# A minibinder on a bacterial GCN5-related N-acetyltransferase

The surface that this minibinder covers on a bacterial GCN5-related N-acetyltransferase is broad and varied. It includes exposed strand edges, hydrophobic helix faces and loops rich in charged side chains. The 75-residue binder meets it with two strands, two helices and a long C-terminal tail. All structures and effects on binding described here come from computation, not from experiment.

Target sequence: MELARKFATSFEVERKAFANSFANLLSAGDAHLSVAELENKTVGYVLGFDHFTFFANGRVAWVEEIMVLEDFRRQGIGKLLMEDFEQWASLRGSKLIALATRRASSFYQALGYDESAVYFRKRL

Starting binder sequence: SPVTTVNLTARDEDGRRVLVRLLPIDLRALYASGDEAAIRRYRALLLDLIEEAEREAASSDDDDDDEDYPFIRYQ

Folding the sequences together gives this model.
């Protein structure tokens, strides 16, 4: 139950909050967004950010969200979305790309990502 | 243009060739353009997609562990 469990552990989308978040993503200048279409249907997206750090001596790019609809998985769409994000991060001069995931570590390892650190969260 | 389209080829589970279109959205250029119709269009596309994904999650009763696929929407 990967999709249902992921969405069950996140905030449900609210239309007003979504419009506000989208507006802020547009104006912030540090976000990358790509959508994937298959036969005129939007089936996935990737959203991430970059920011300067001291530890990397430069920018780090962070994948915040990536999603492909269940019926459209295992067709290479996730890889295409990640490659698009990596191209953006490279053009921005980022030193590394980071993400946190509860699963799919073999997918990211096949793309050259290494397991690095434990991710913690706390609801406020 | 703040939006470009990249056409790529993928294969479905039957090995059939399918066309995948990536729409990298230059958010900075889109914001600077002031093109409210384009902004509304991409906002709607993304919102509709997310709502569909939530409907899939709400209707799914599978404990299938697909660890080989990326899914990071839990924050």

Each candidate is made from the running best, initially the starting binder, and compared with it.

## The strand edge and the tip of the tail

The first candidate combines L22F, E67I and D68S and is predicted to be neutral. The binder's Leu22 lies against target Ala36 and Leu80, and phenylalanine also reaches Ile77 and Leu81. In the tail, Ile67 loses the glutamate's glancing contacts, while Ser68 hydrogen-bonds to target Arg121 instead of Ser106. The binder shifts and its strand pairing rearranges, which may offset the added packing. The edits are not kept.

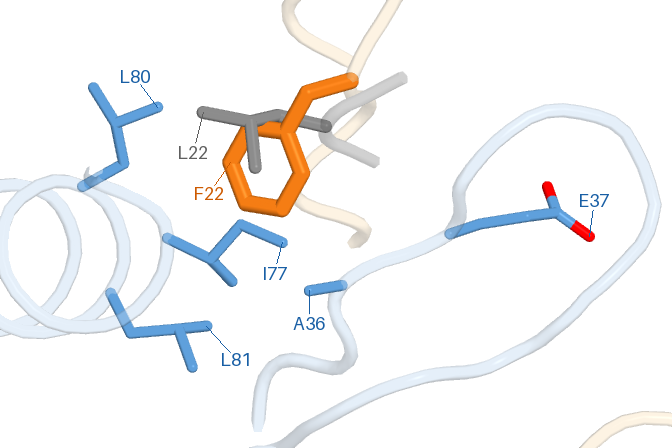
L22F, with the old binder laid onto the new pose, shows the old side chain in gray, the new in orange, and target Ala36, Ile77, Leu80 and Leu81 in blue. Throughout, dashed lines are the polar contacts of just the one model drawn; a bond that most other predictions lack is treated as absent in the text.

V20M with Q75Y is expected to leave affinity about the same. Met20 retains valine's contact with target Leu80 and adds Leu38 and Ile77. Where Gln75 only grazes the target, tyrosine hydrogen-bonds to its Glu64 and rests against its Ala100 and Tyr119. Although binder Leu22 loses target Leu80, the contacts do not clearly explain why these gains bring no benefit. The starting binder stays.

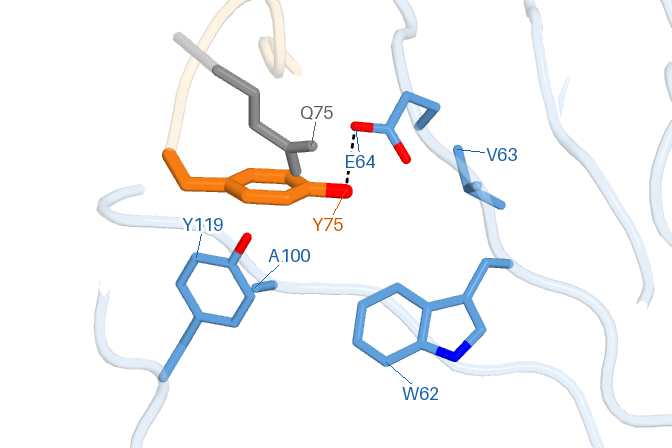
Q75Y is shown near target Glu64, Ala100 and Tyr119, with the old binder laid onto the new pose.

Pairing R21Y with Q75M gives a comparable predicted binder, which is set aside. Binder Arg21 holds target Glu37 through both backbone pairing and a salt bridge, whereas tyrosine merely brushes it. Met75 scarcely meets the target. The pose shifts, bringing binder Val6 against target Leu80 and binder Leu8 against target Gly76, perhaps in compensation.

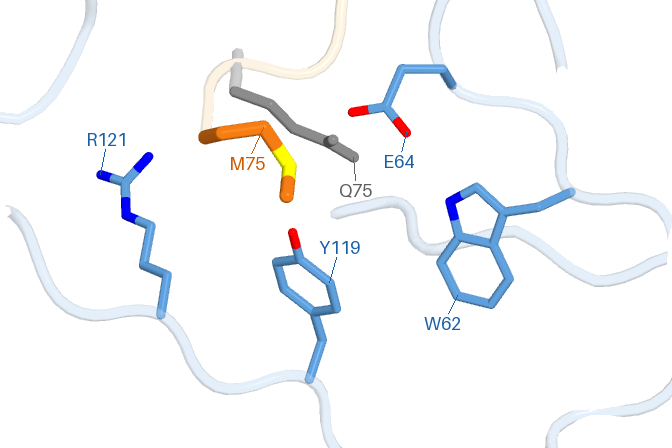
Q75M appears beside target Glu64, Tyr119 and Arg121.

## The helical face and its flanks

The edits L46I and P70Y are together predicted to make little difference. In the second helix, Ile46 keeps leucine's contacts with target Phe18 and Leu33 but gives up Phe22 and Tyr45. In the tail, Pro70 nestles against target Ile66, Phe107 and Tyr108, while tyrosine makes only marginal contact. The contacts leave this tolerance unexplained, and neither edit is retained.

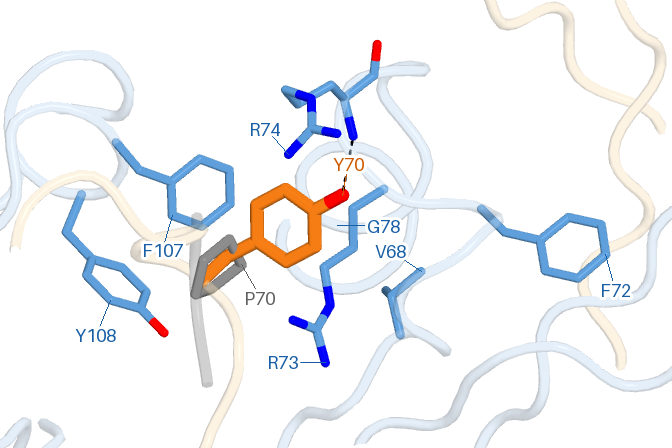
P70Y is drawn among target Arg73, Phe107 and Tyr108.

L46W alone is predicted to diminish binding and is discarded. Tryptophan keeps the leucine's partners, target Phe18, Phe22, Leu33 and Tyr45, and adds the target's Leu25 and Leu47. Elsewhere, binder Leu23 loses target Glu37, and binder Arg73 loses its salt bridge to target Glu65. Since isoleucine appears tolerated here, the likely trouble is bulk: a large ring can touch more residues while disturbing the fit around it.

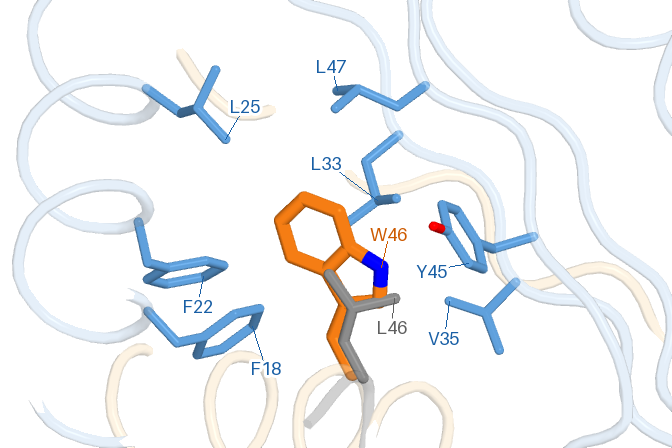
L46W faces target Phe18, Phe22, Leu25, Leu33 and Tyr45.

One helical turn away, R43I is predicted to be neutral. Both side chains lie against target Phe18, Ala19 and Phe22, suggesting that arginine serves here through its hydrocarbon stem more than its charge. The running best is unchanged.

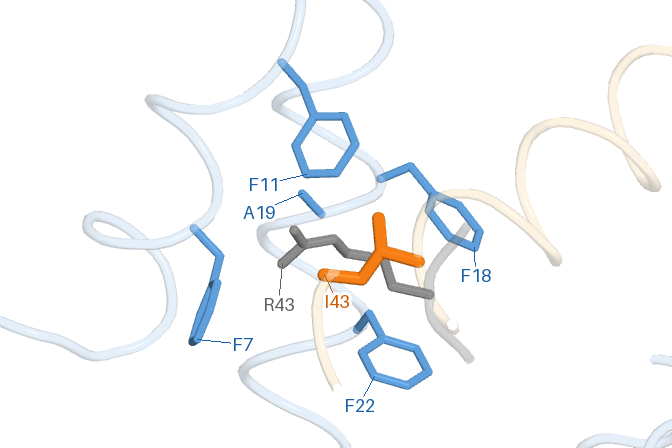
R43I lies alongside target Phe18, Ala19 and Phe22.

A candidate carrying I25L, A53L and E56R is expected to be a weaker binder. Leu25 preserves the backbone bond and packing with target Leu33, and Leu53 adds target Leu69 to alanine's contact with Met67. Arg56 forms a salt bridge with target Asp71 but surrenders the glutamate's packing against Leu69 and Glu70 and its hydrogen bond to the Glu70 backbone. That loss, or crowding by Leu53, could be responsible, but the edits cannot be separated. All are dropped.

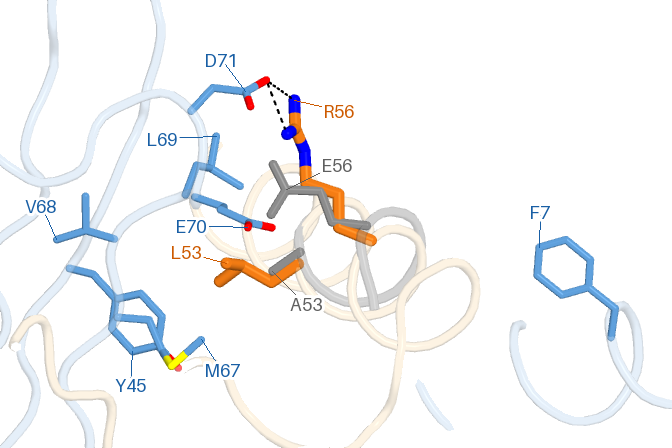
E56R and A53L are shown with target Met67, Leu69, Glu70 and Asp71.

With L49I and Y74T, predicted affinity holds steady. Binder Leu49 spans target Thr42 through Tyr45, along with Met67 and Leu69, and isoleucine keeps all but Tyr45, as befits a similar aliphatic side chain. The tail's Tyr74 hardly engages the target, and threonine has no lasting contact. Neither edit goes forward.

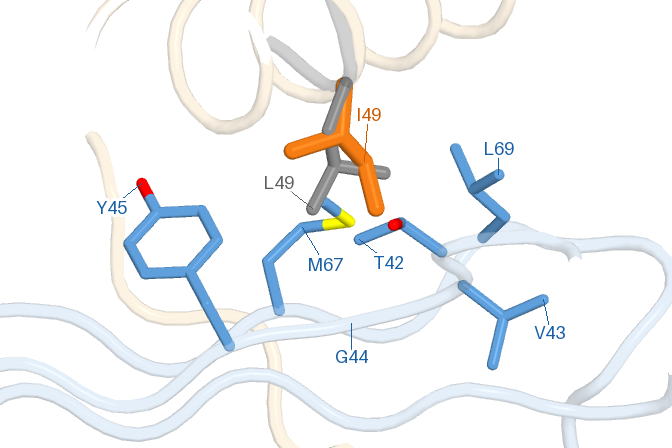
L49I sits by target Thr42, Val43, Gly44, Tyr45, Met67 and Leu69.

The combination of L30F, L47N and L49P is expected to reduce affinity sharply and is rejected. The original leucines cover target Leu26, the Arg15 and Phe18 patch, and the strand surface around Gly44, respectively. The candidate cannot be placed reliably, so its contacts are unknown. Proline lacks the amide hydrogen that a helix needs, making L49P a plausible but unproven cause.

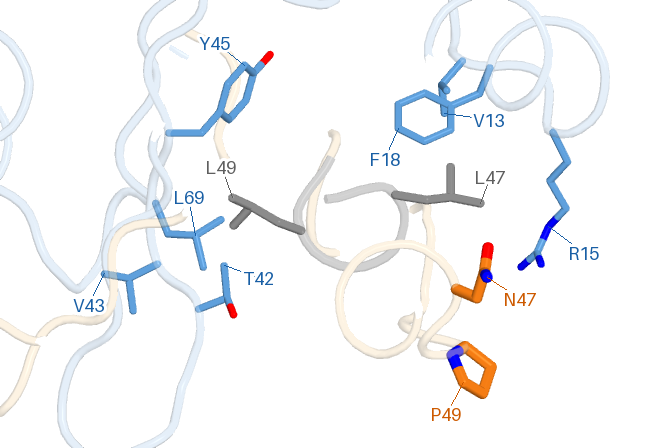
L49P and L47N are laid onto the earlier design's pose near target Arg15, Phe18, Val43 and Tyr45.

## The rim and the tail

Y31N together with D64E is predicted to boost binding, and this candidate becomes the running best. In the first helix, Tyr31 touches target Leu26 and Ser27, while asparagine keeps only Leu26. In the tail, Asp64 has no stable partner and the longer glutamate just reaches target Arg103. Binder Ala10 also gains contact with target Gly76, and the backbone of binder Gln75 bonds to target Arg121. The benefit may be indirect, and neither edit can claim it alone.

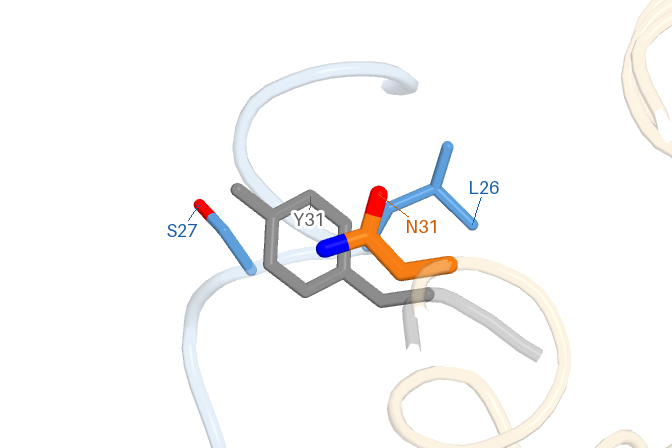
Y31N is pictured next to target Leu26 and Ser27.

Adding I25R, Y69Q and Q75D produces a poorer predicted binder, which is not kept. Arg25 makes a salt bridge with target Asp84 and a hydrogen bond with Gln87, but loses isoleucine's backbone pairing and packing with Leu33. Gln69 retains target Arg73 while losing tyrosine's contacts with Val68 and Gly78. Asp75 touches target Arg121 without the former backbone bond. The new polar contacts may be poor compensation for the lost backbone bonds.

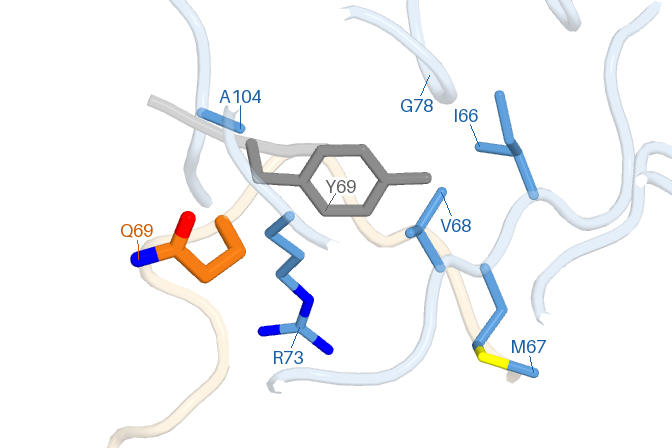
Y69Q is shown among target Val68, Arg73 and Gly78.

E13L, L23Y and R43Q are jointly predicted to be deleterious. Binder Glu13 engages target Arg74 through a backbone hydrogen bond, packing and a salt bridge, whereas leucine only skims it. Tyr23 keeps the backbone pairing with target Val35 and adds a hydrogen bond to Glu37, and Gln43 preserves arginine's hydrophobic contacts. The lost grip on target Arg74 is thus the likeliest explanation, though it is not tested alone. The running best stands.

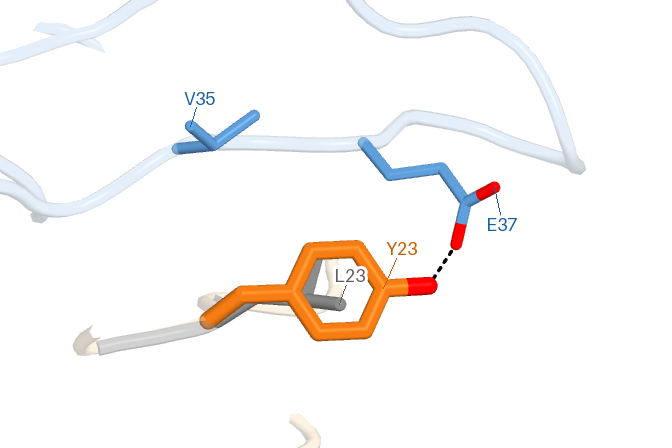
L23Y appears with target Val35 and Glu37.

No appreciable change in affinity is expected from D63W, and it is left behind. Neither aspartate nor tryptophan makes a persistent target contact from this tail position, so the larger side chain presumably has nothing to bury itself against.

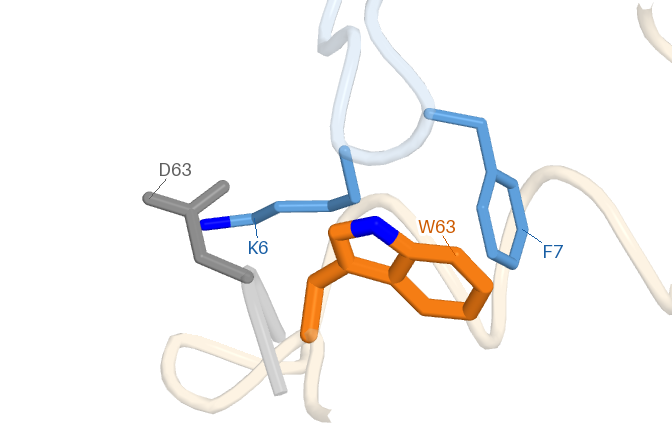
D63W is drawn with target Lys6 and Phe7, the old binder laid onto the new pose.

The candidate with R11V, D12S and Y69E is expected to be a stronger binder and takes over as the running best. In the first strand, Val11 remains at the fringe and Ser12 keeps aspartate's contact with target Gln75. Like tyrosine, Glu69 lies against target Val68 and Arg73, but its hydrogen bond goes to the backbone of Gly78 instead of Val68. A carboxylate may suit this arginine-bearing loop better than tyrosine or the glutamine tried earlier, although accompanying edits cloud both comparisons.

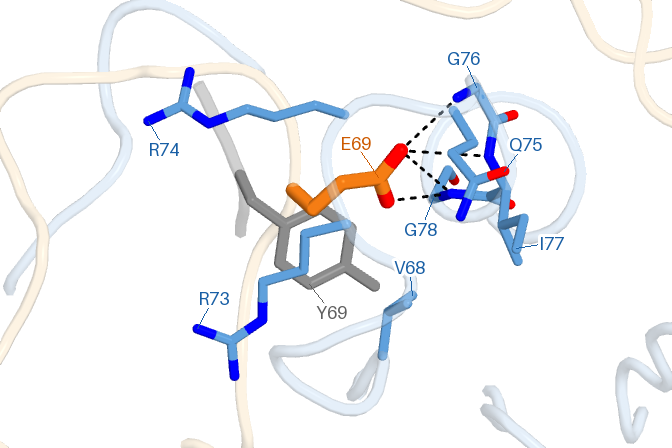
Y69E faces target Val68, Arg73, Arg74 and Gly78.

## Charged borders and the ends of the interface

E56W is predicted to be neutral and is not adopted. Binder Glu56 touches target Leu69 and Glu70 and bonds to the latter's backbone, but sits near the negative charges of Glu70 and Asp71. Tryptophan still touches and hydrogen-bonds to target Glu70 while losing Leu69. Relief of repulsion may balance the lost packing.

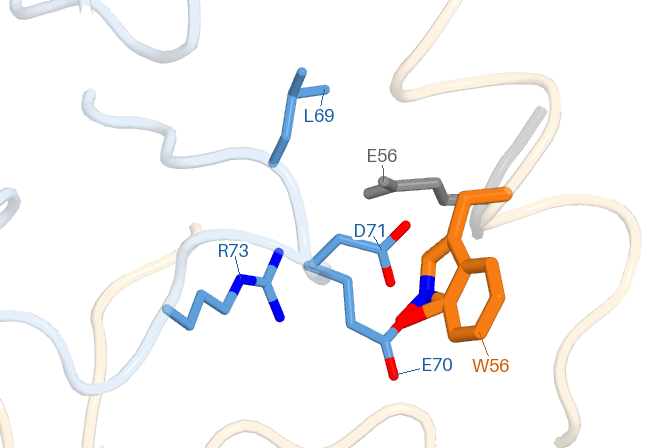
E56W lies beside target Leu69, Glu70 and Asp71.

In the second strand, P24K is expected to enhance affinity, and it joins the running best. Proline makes only faint contact with target Leu33, Ser34 and Asp84, whereas lysine forms a salt bridge with Asp84. Binder Leu22 loses target Leu80, but the strand pairing survives, unlike in the candidate where Arg25 reaches the same aspartate. The salt bridge probably explains the gain, perhaps helped by removing proline from a strand.

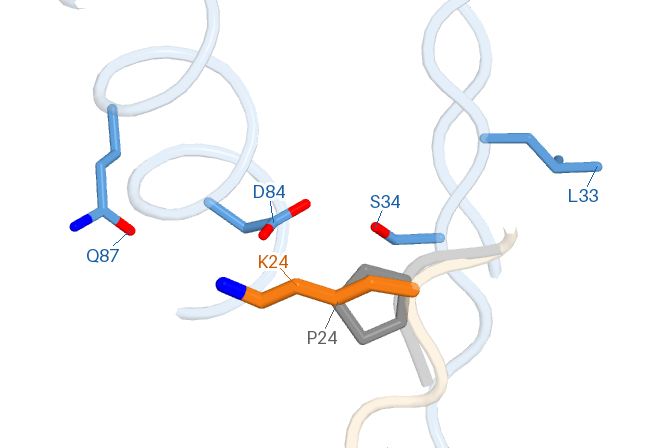
P24K is shown with target Leu33, Ser34, Asp84 and Gln87.

L47A yields neither a better nor a poorer predicted binder, so leucine stays. Alanine still touches target Arg15 and Phe18, and binder Asp48 gains a salt bridge to that arginine. The leucine's full length appears dispensable.

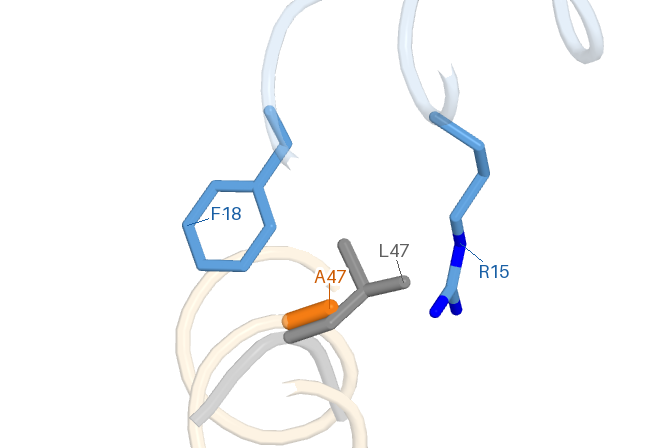
L47A sits opposite target Arg15 and Phe18.

R28L with Q75H is predicted to diminish binding greatly, and both edits are discarded. Binder Arg28 rests against target Gly29. Binder Gln75 contacts target Ala100 and Tyr119 and hydrogen-bonds with Glu64 and Arg121. No dependable pose emerges for the candidate, so contacts cannot explain the drop or assign it to either edit.

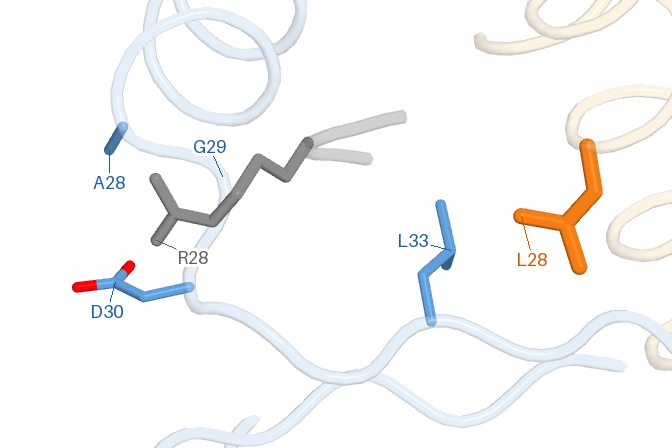
R28L is laid onto the earlier design's pose near target Ala28, Gly29, Asp30 and Leu33.

## The whole interface

The best design overall carries R11V, D12S, P24K, Y31N, D64E and Y69E. It is a far better predicted binder than the starting design, and its interface is modelled with confidence.

Final binder sequence: SPVTTVNLTAVSEDGRRVLVRLLKIDLRALNASGDEAAIRRYRALLLDLIEEAEREAASSDDDEDDEDEPFIRYQ

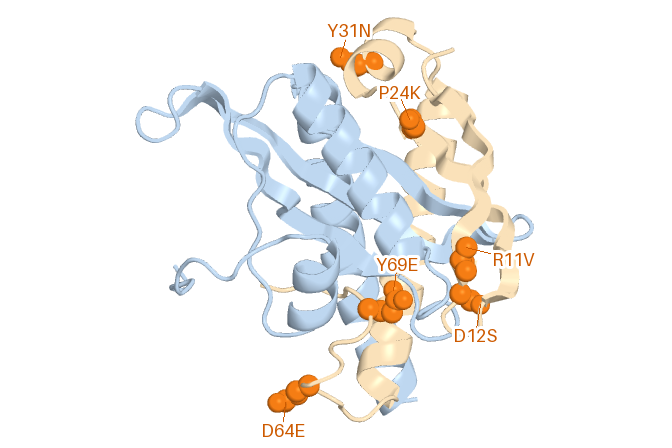
The final complex shows the target in pale blue and the binder in pale orange, with side chains that differ from the start as orange spheres.

The predictions favor a binder whose positions 21, 23 and 25 pair through the backbone with target Glu37, Val35 and Leu33. An aliphatic side chain at 25 preserves that pairing, and lysine at 24 adds a salt bridge to target Asp84. On the helices, the favored design places moderate hydrophobic side chains at 27, 30, 39, 46, 49 and 50, covering target Phe18, Phe22, Leu26, Leu33 and Tyr45. Binder positions 43 and 47 accept smaller nonpolar residues.

Around target Arg73 and Arg74, the predictions favor acidic partners, notably binder Glu13 and Glu69, though this evidence comes from combined edits. The tail is further held by backbone pairing of binder Ile72 with target Ile66, and by binder Gln75 at its tip.

The predictions argue against tryptophan at binder position 46 and, less certainly, against proline within the second helix, arginine at 25, leucine at 13, and R28L combined with Q75H. Extra bulk alone brings no predicted gain, and a new salt bridge looks most useful when it leaves the existing backbone hydrogen bonds in place.